The binder covers a surface of loops and short strands on a colanic acid biosynthesis acetyltransferase from the PVC group of bacteria. Charged and polar side chains border a stretch of alanines, glycines and valines next to a tryptophan. The binder is a 64-residue miniprotein with three helices. Every structure and outcome described here is computed rather than measured.

Target sequence: MSDTPARTSPHSFKNRIMRVIWGIVQATVFRLSPRPLHGWRNMLLRMFGADLHPSARVYPRATIWAPWNLSMGERATIADDVDCYCVERITLGERVVVSQYSYLCGATHDFELRHRPLIPMPITIGAGTWIAADVFVGPGVTIGEESVVGARSSVFNDLPAWKVCVGSPAKPIRDRVMKDDPAPEGSA

Starting binder sequence: MEDEYMEEFSRQYKELREKFTDEEFDKILTKIQIEFFDDPDNPEANGDPVDFQAYLVKKLKERL

This is the structural model for those sequences.
């Protein structure tokens, strides 16, 4: 079953035009926006087709390849200097945090062909999972809920829920333990 | 405010990252992360990104 809803020639061409327009918006009114204006950036992304909960936050120095391929749940966050390469759908569950300098790589190339065509592959990150700084998440990866991926890890394969994972390649090293004290303090 | 903390961490992390070679930085980070997550008595090991980021900055500075 390889019938992806392909971008036909007109859709692929239209997609390239929309990406140019988004690129201009992103380089200007998005990137230059005052940092506390989370609602402004959220609205811009949604205007370009992103499926964002109103409380989702994308910081000004983040790079979003194609907002129409991005989904973010309640209180999900993409920090500064994250490269969200959503050539295919990237879905961040509620409360997911993707920390600075990380790279969500939603495509690869078919190296068996001379021209190496781009192969889009989706990424899904389960609710409550935290991607620490400077992490690479490869195409087609699903990361389970409530996990942690440690700084500078490289994720090439799916990761389970409720684990702390580190390394290149990233591997679980222990269970994630959640302290059960009741004050839901603001996430500082 | 969370916004100020995020910006401060971004600046500190970038500065600290540049003070090591890539190989040194990978080795140091692996050790720091193991120390942070493997200590069952560490009150900061609850998986809160803010607590981890502060710990990371502190430990990187100690290795300068």
């Amino acid at each position: 079953m390889s019938d992806t809803p392909a971008r036909t020639s007109p859709h692929s061409f239209k997609n390239r035009i929309m990406r140019v327009i988004w690129g201009i918006v992103q380089a200007t009114v998005f990137r230059l926006s005052p940092r506390p204006l989370h609602g402004w950036r959220n609205m811009l992304l949604r205007m370009f087709g992103a499926d964002l909960h109103p409380s989702a936050r994308v910081y000004p120095r983040a790079t979003i390849w194609a907002p129409w391929n991005l989904s973010m749940g309640e209180r999900a966050t993409i920090a500064d200097d994250v490269d969200c390469y959503c050539v295919e759908r990237i879905t961040l569950g509620e409360r997911v945090v993707v920390s600075q300098y990380s790279y969500l790589c939603g495509a690869t190339h078919d190296f068996e062909l001379r021209h190496r065509p781009l192969i889009p592959m989706p990424i899904t990150i389960g609710a409550g999972t935290w991607i620490a700084a400077d992490v690479f998440v490869g195409p087609g990866v699903t990361i389970g809920e409530e996990s942690v991926v440690g700084a500078r890890s490289s994720v090439f394969n799916d990761l389970p829920a409720w684990k702390v994972c580190v390394g290149s390649p990233a591997k679980p090293i222990r269970d994630r333990v959640m302290k059960d004290d009741p004050a839901p303090e603001g996430s500082a | 405010m969370e916004d100020e903390y995020m910006e401060e961490f971004s600046r500190q992390y970038k500065e600290l990252r540049e003070k090591f070679t890539d190989e040194e930085f990978d080795k140091i980070l692996t050790k720091i992360q193991i120390e942070f997550f493997d200590d069952p008595d560490n009150p900061e090991a609850n998986g809160d990104p803010v607590d981890f980021q502060a710990y990371l900055v502190k430990k990187l500075k100690e290795r300068l």

Each design mutates the current lead, initially the starting binder, and is compared with it.

## Design 1: E7H

E7H leaves predicted affinity about the same. In the binder's first helix, Glu7 forms salt bridges with target Arg35 and Arg61 but sits near the like-charged target Asp80. Histidine gives up both the bridges and the repulsion while hydrogen bonding to Arg35, so gains and losses may cancel. The mutation is dropped.

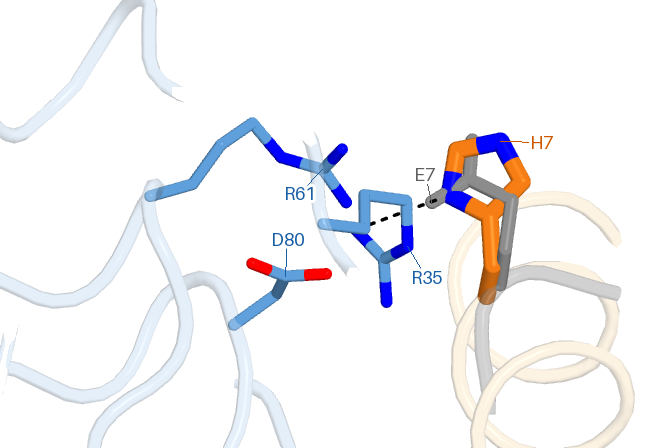
E7H beside target Arg35, Arg61 and Asp80, with the old side chain in gray, the new one in orange and target residues in blue. These views use one predicted model apiece and draw its polar contacts as dashes; some don't hold up in repeat predictions, and the text doesn't count them.

## Design 2: Q33N

Q33N is predicted to boost binding. Gln33, in the binder's second helix, lies against target Gly150 and Ala151 and hydrogen bonds to the Ala151 backbone. Asparagine keeps that bond and now rests against Gly150 and Val166. The shorter amide probably fits this close approach to the target backbone more comfortably. This becomes the current lead.

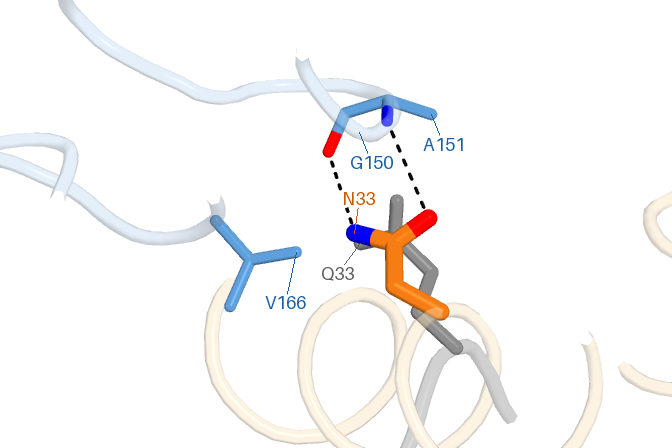
Q33N with target Gly150, Ala151 and Val166.

## Design 3: F37T

With F37T, predicted affinity is far lower. Phe37, in the binder's second helix, covers target Trp130, Val148 and Val164, and its backbone hydrogen bonds to Arg174. The variant cannot be placed reliably on the target, plausibly because small, polar threonine leaves this hydrophobic patch unfilled. Phe37 stays.

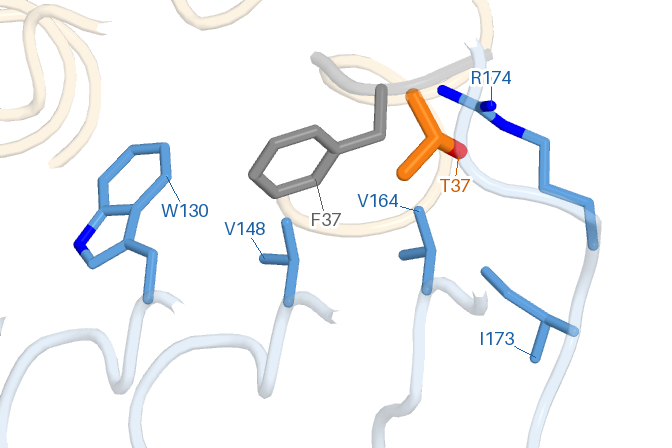
F37T overlaid on the earlier pose, with target Trp130, Val148, Val164, Ile173 and Arg174.

## Design 4: E2I, F25L, N33H

Together, E2I, F25L and N33H are expected to hurt binding. In the current lead, Glu2 only grazes target Arg57 and Tyr59, Phe25 leans on target Arg152, and Asn33 bonds to the target's Ala151 backbone. The variant's binding mode is uncertain. Losing the ring beside Arg152 or crowding position 33 could be responsible, but the effects cannot be separated. None is kept.

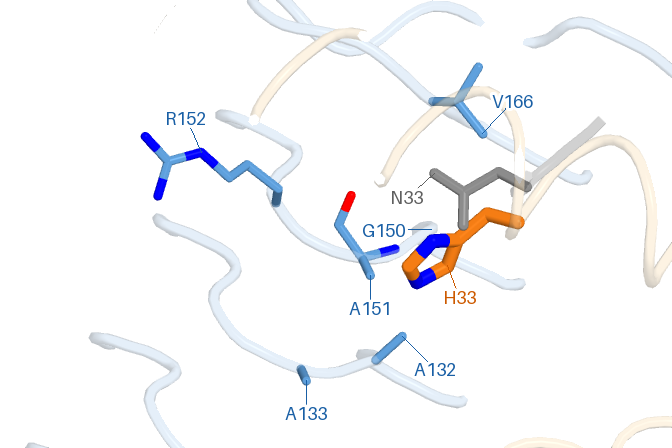
N33H overlaid on the earlier pose, with target Ala132, Ala133, Gly150, Ala151, Arg152 and Val166.

## Design 5: R17L, F37W

Pairing R17L with F37W is predicted to diminish binding sharply. Leucine cannot replace the salt bridge from Arg17, in the binder's first helix, to target Asp134, though it removes a like charge near target Arg152. Tryptophan may be too large for the patch that Phe37 fills. No dependable model of the complex emerges, either mutation could be at fault, and both are dropped.

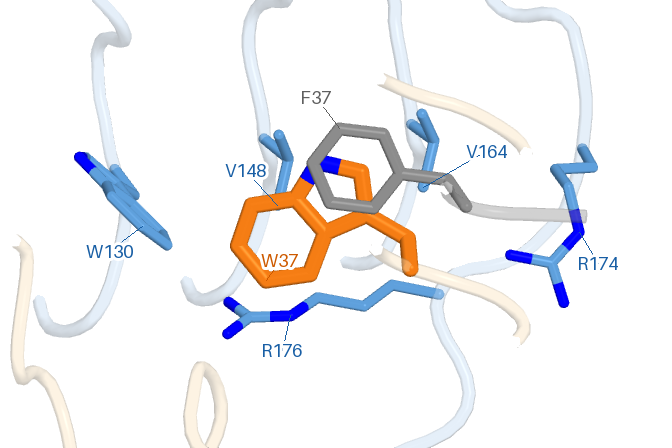
F37W with target Trp130, Val148, Val164, Arg174 and Arg176.

## Design 6: F52Y

F52Y is expected to help binding. Phe52, in the binder's third helix, contacts target Trp130 and Ala151. Tyrosine keeps these contacts, reaches Ala132 and hydrogen bonds to the Ala151 backbone, presumably through its hydroxyl. That seems to outweigh losses elsewhere: binder Ser10's bond to target Asp81 and binder Phe37's contact with Trp130. The current lead now carries Tyr52.

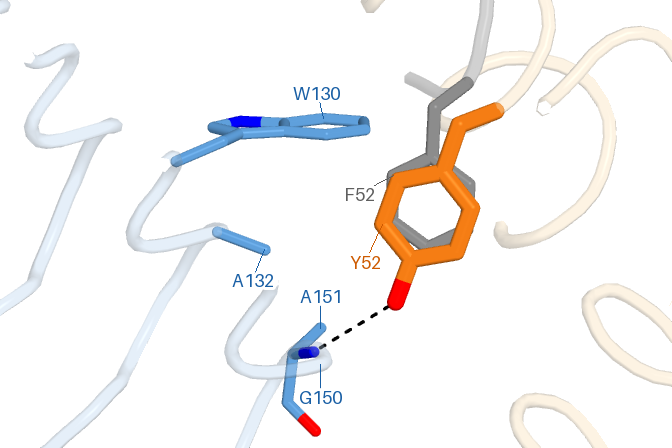
F52Y with target Trp130, Ala132, Gly150 and Ala151.

## Design 7: Y52H

Predicted affinity is lower with Y52H. Histidine still touches target Trp130 but loses Ala132 and Ala151, hydrogen bond included, and binder Phe37's renewed contact with Trp130 does not compensate. The smaller ring apparently lacks tyrosine's reach, so Tyr52 stays.

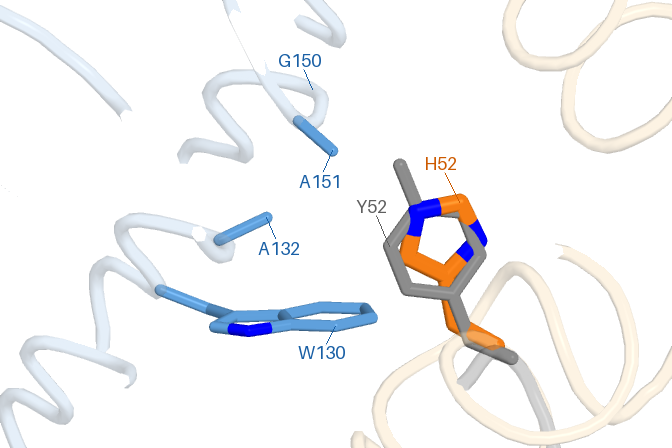
Y52H with target Trp130, Ala132, Gly150 and Ala151.

## Design 8: E7Q, A45K

E7Q and A45K together are predicted to boost binding. Gln7 stays against target Arg35 without the salt bridge. In the binder's loop, Ala45 touches target Lys179 and pairs with its backbone, whereas Lys45 loses both interactions and brings a like charge near target Arg174. Binder Asp3 also loses its hydrogen bond to target Tyr59. These contacts do not explain the gain, but both mutations enter the current lead.

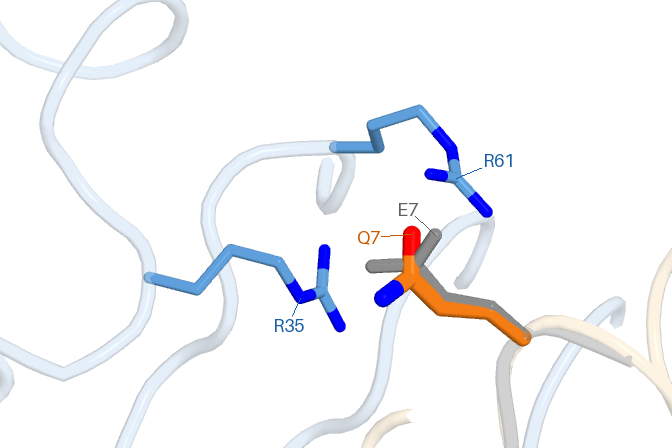
E7Q with target Arg35 and Arg61.

## Design 9: P43L, K45G, G47L

Predicted affinity is higher with the loop mutations P43L, K45G and G47L. Neither Pro43 nor Gly47 has a lasting contact with the target. Leu43 lies along target Arg174 and, having the backbone NH that proline lacks, can hydrogen bond to the Val177 backbone. Leu47 meets target Trp130, and Gly45 removes the positive charge near Arg174.

Binder Glu44 gains a backbone hydrogen bond to target Arg176, while binder Arg17 fits less closely against Asp134 and binder Gln53 loses its bond to Gln100. A better-seated loop probably explains the gain, though no single mutation can be credited. All three are carried forward.

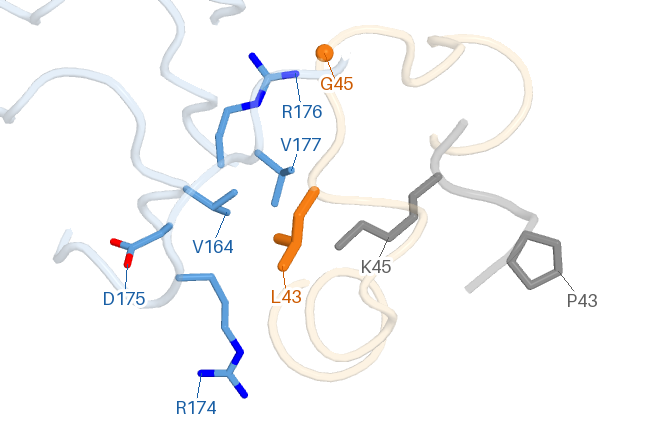
P43L and K45G, with the old binder overlaid on the new pose, beside target Val164, Arg174, Asp175, Arg176 and Val177.

## Design 10: S10Y

S10Y is expected to hurt binding. Ser10, in the binder's first helix, hydrogen bonds to target Gln100. Tyrosine lies against Gln100 and Tyr101 but loses that bond. Binder Met6, Gln7 and Phe9 also lose interactions with target Gln100, Arg35 and Ala133, respectively, suggesting that the bulky ring displaces the helix. Ser10 is retained.

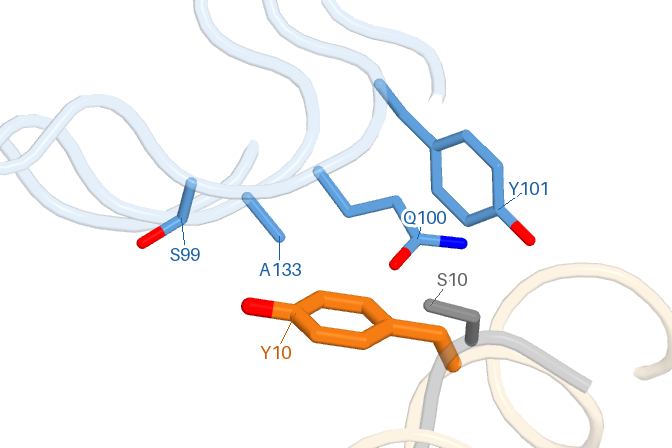
S10Y with target Ser99, Gln100, Tyr101 and Ala133.

## Design 11: K14A

K14A makes no clear difference to predicted affinity. Lysine and alanine alike only brush target Tyr101 from the binder's first helix, so the long side chain seems to contribute little. The current lead stands.

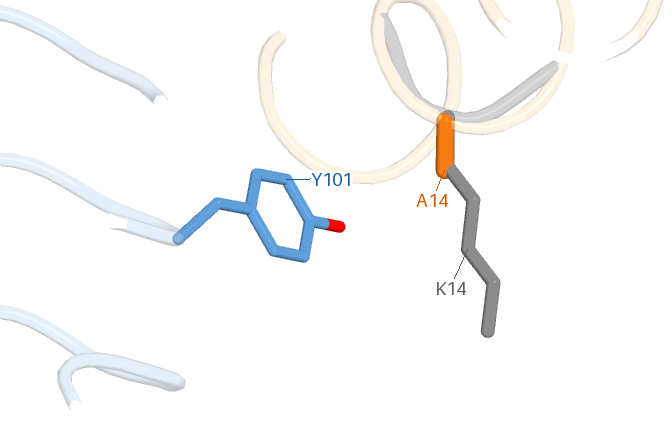
K14A with target Tyr101.

## Design 12: F37L, E44M, L47Q

Combining F37L, E44M and L47Q is predicted to diminish binding greatly. In the current lead, Phe37 covers target Val148 and Val164, Glu44's backbone bonds to target Arg176, and Leu47 touches target Trp130. The variant finds no convincing placement. A smaller residue at 37 and a polar one at 47 could both weaken hydrophobic contact, but neither effect is isolated. All three are discarded.

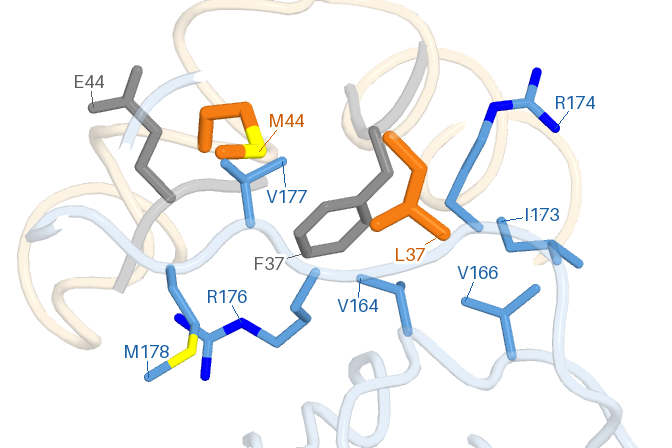
F37L and E44M overlaid on the earlier pose, with target Val164, Val166, Ile173, Arg174, Arg176, Val177 and Met178.

## Design 13: L43Y

With L43Y, predicted affinity is essentially unchanged. Tyrosine, like leucine, lies along target Arg174 and pairs with the Val177 backbone, so either side chain appears adequate. Nearby, binder Phe37 trades its Val148 contact for a backbone bond to Arg174, and binder Glu44 loses its bond to Arg176. Leu43 stays.

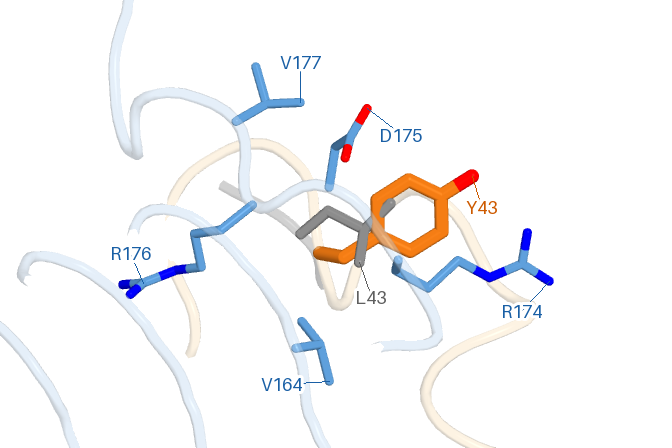
L43Y with target Val164, Arg174, Asp175, Arg176 and Val177.

## Design 14: E44L

E44L is expected neither to help nor to hurt. This loop position exchanges a backbone hydrogen bond to target Arg176 for contact with target Val177 and Lys179, apparently an even trade. Glu44 is kept.

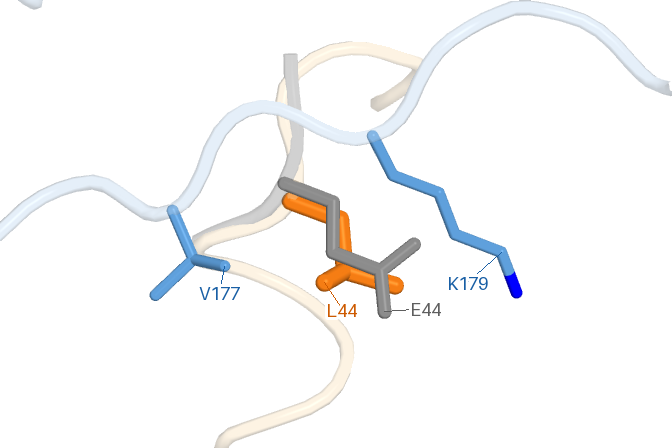
E44L with target Val177 and Lys179.

## Design 15: T30I

Predicted affinity holds steady with T30I. Thr30, in the binder's second helix, just skims target Gly167. Isoleucine sits more snugly, but a glycine offers little surface to bury, which may be why nothing is gained. The mutation is not adopted.

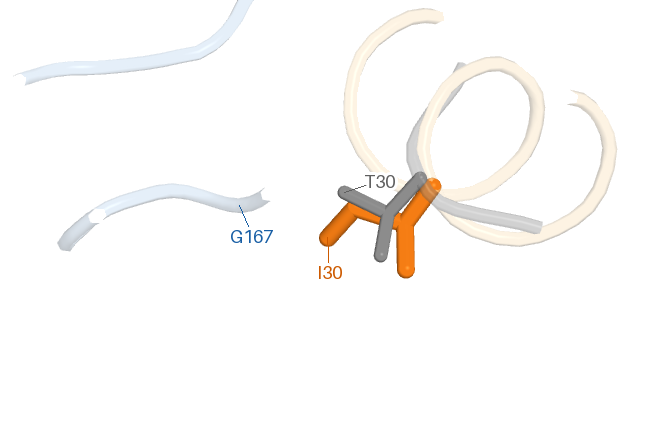
T30I with target Gly167.

## Design 16: M6F

M6F has little effect on predicted binding. Phenylalanine loses the contact that Met6, in the binder's first helix, makes with target Tyr59, but keeps the backbone bond to target Gln100. Binder Gln53 replaces Ser10 as another hydrogen bonding partner of Gln100, perhaps evening things out. Met6 remains.

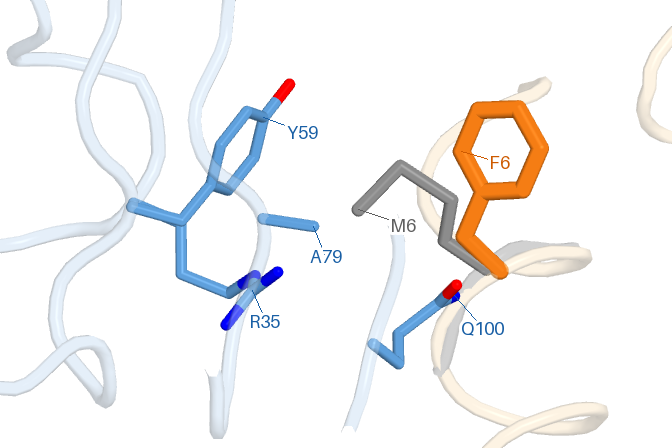
M6F with target Arg35, Tyr59, Ala79 and Gln100.

## Design 17: G45A

G45A, which restores the starting residue, leaves predicted affinity where it is. Gly45 hardly meets target Arg176 and Val177, whereas Ala45 hydrogen bonds to both through its backbone. The contacts do not show why this brings no gain. Gly45 stays.

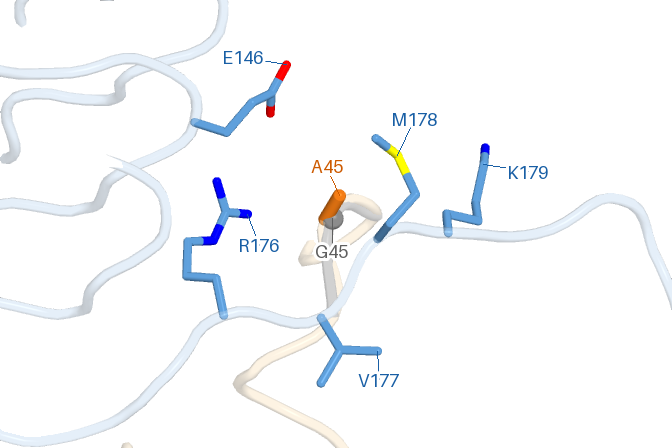
G45A with target Glu146, Arg176, Val177, Met178 and Lys179.

## The resulting binder

Design 9 is the best overall, carrying E7Q, Q33N, P43L, A45G, G47L and F52Y relative to the start. Its predicted affinity is far higher than the starting binder's, and its interface is modelled with confidence.

Final binder sequence: MEDEYMQEFSRQYKELREKFTDEEFDKILTKINIEFFDDPDNLEGNLDPVDYQAYLVKKLKERL

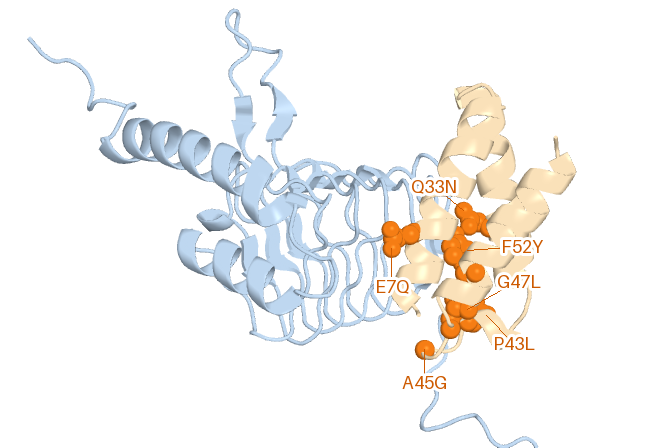
The final complex, with the target in pale blue, the binder in pale orange and side chains that differ from the start as orange spheres.

## What this target wants

The predictions favor phenylalanine at binder position 37, over target Val148 and Val164. Every design that replaces it fares much worse, although only threonine is tested alone. The target's Ala151 backbone is best served by a short amide at binder position 33 and a tyrosine at 52, whose ring joins binder Leu47 and Pro49 around target Trp130. In the loop, leucine or tyrosine at 43 suits target Arg174, with the binder's backbone pairing to Val177.

A small polar residue is favored at binder position 10, beside target Gln100 and Tyr101. The modelled interface also has binder Tyr13 and Arg17 engaging target Asp134, and acidic binder residues facing target arginines: Asp3 at Arg35, Asp22 and Asp26 at Arg152, and Asp38 at Arg174. None of these is tested alone.

Binder positions 6, 7, 14, 30, 44 and 45 appear more forgiving. The predictions argue against bulk at 10, a smaller ring at 52 and, above all, a small polar residue at 37.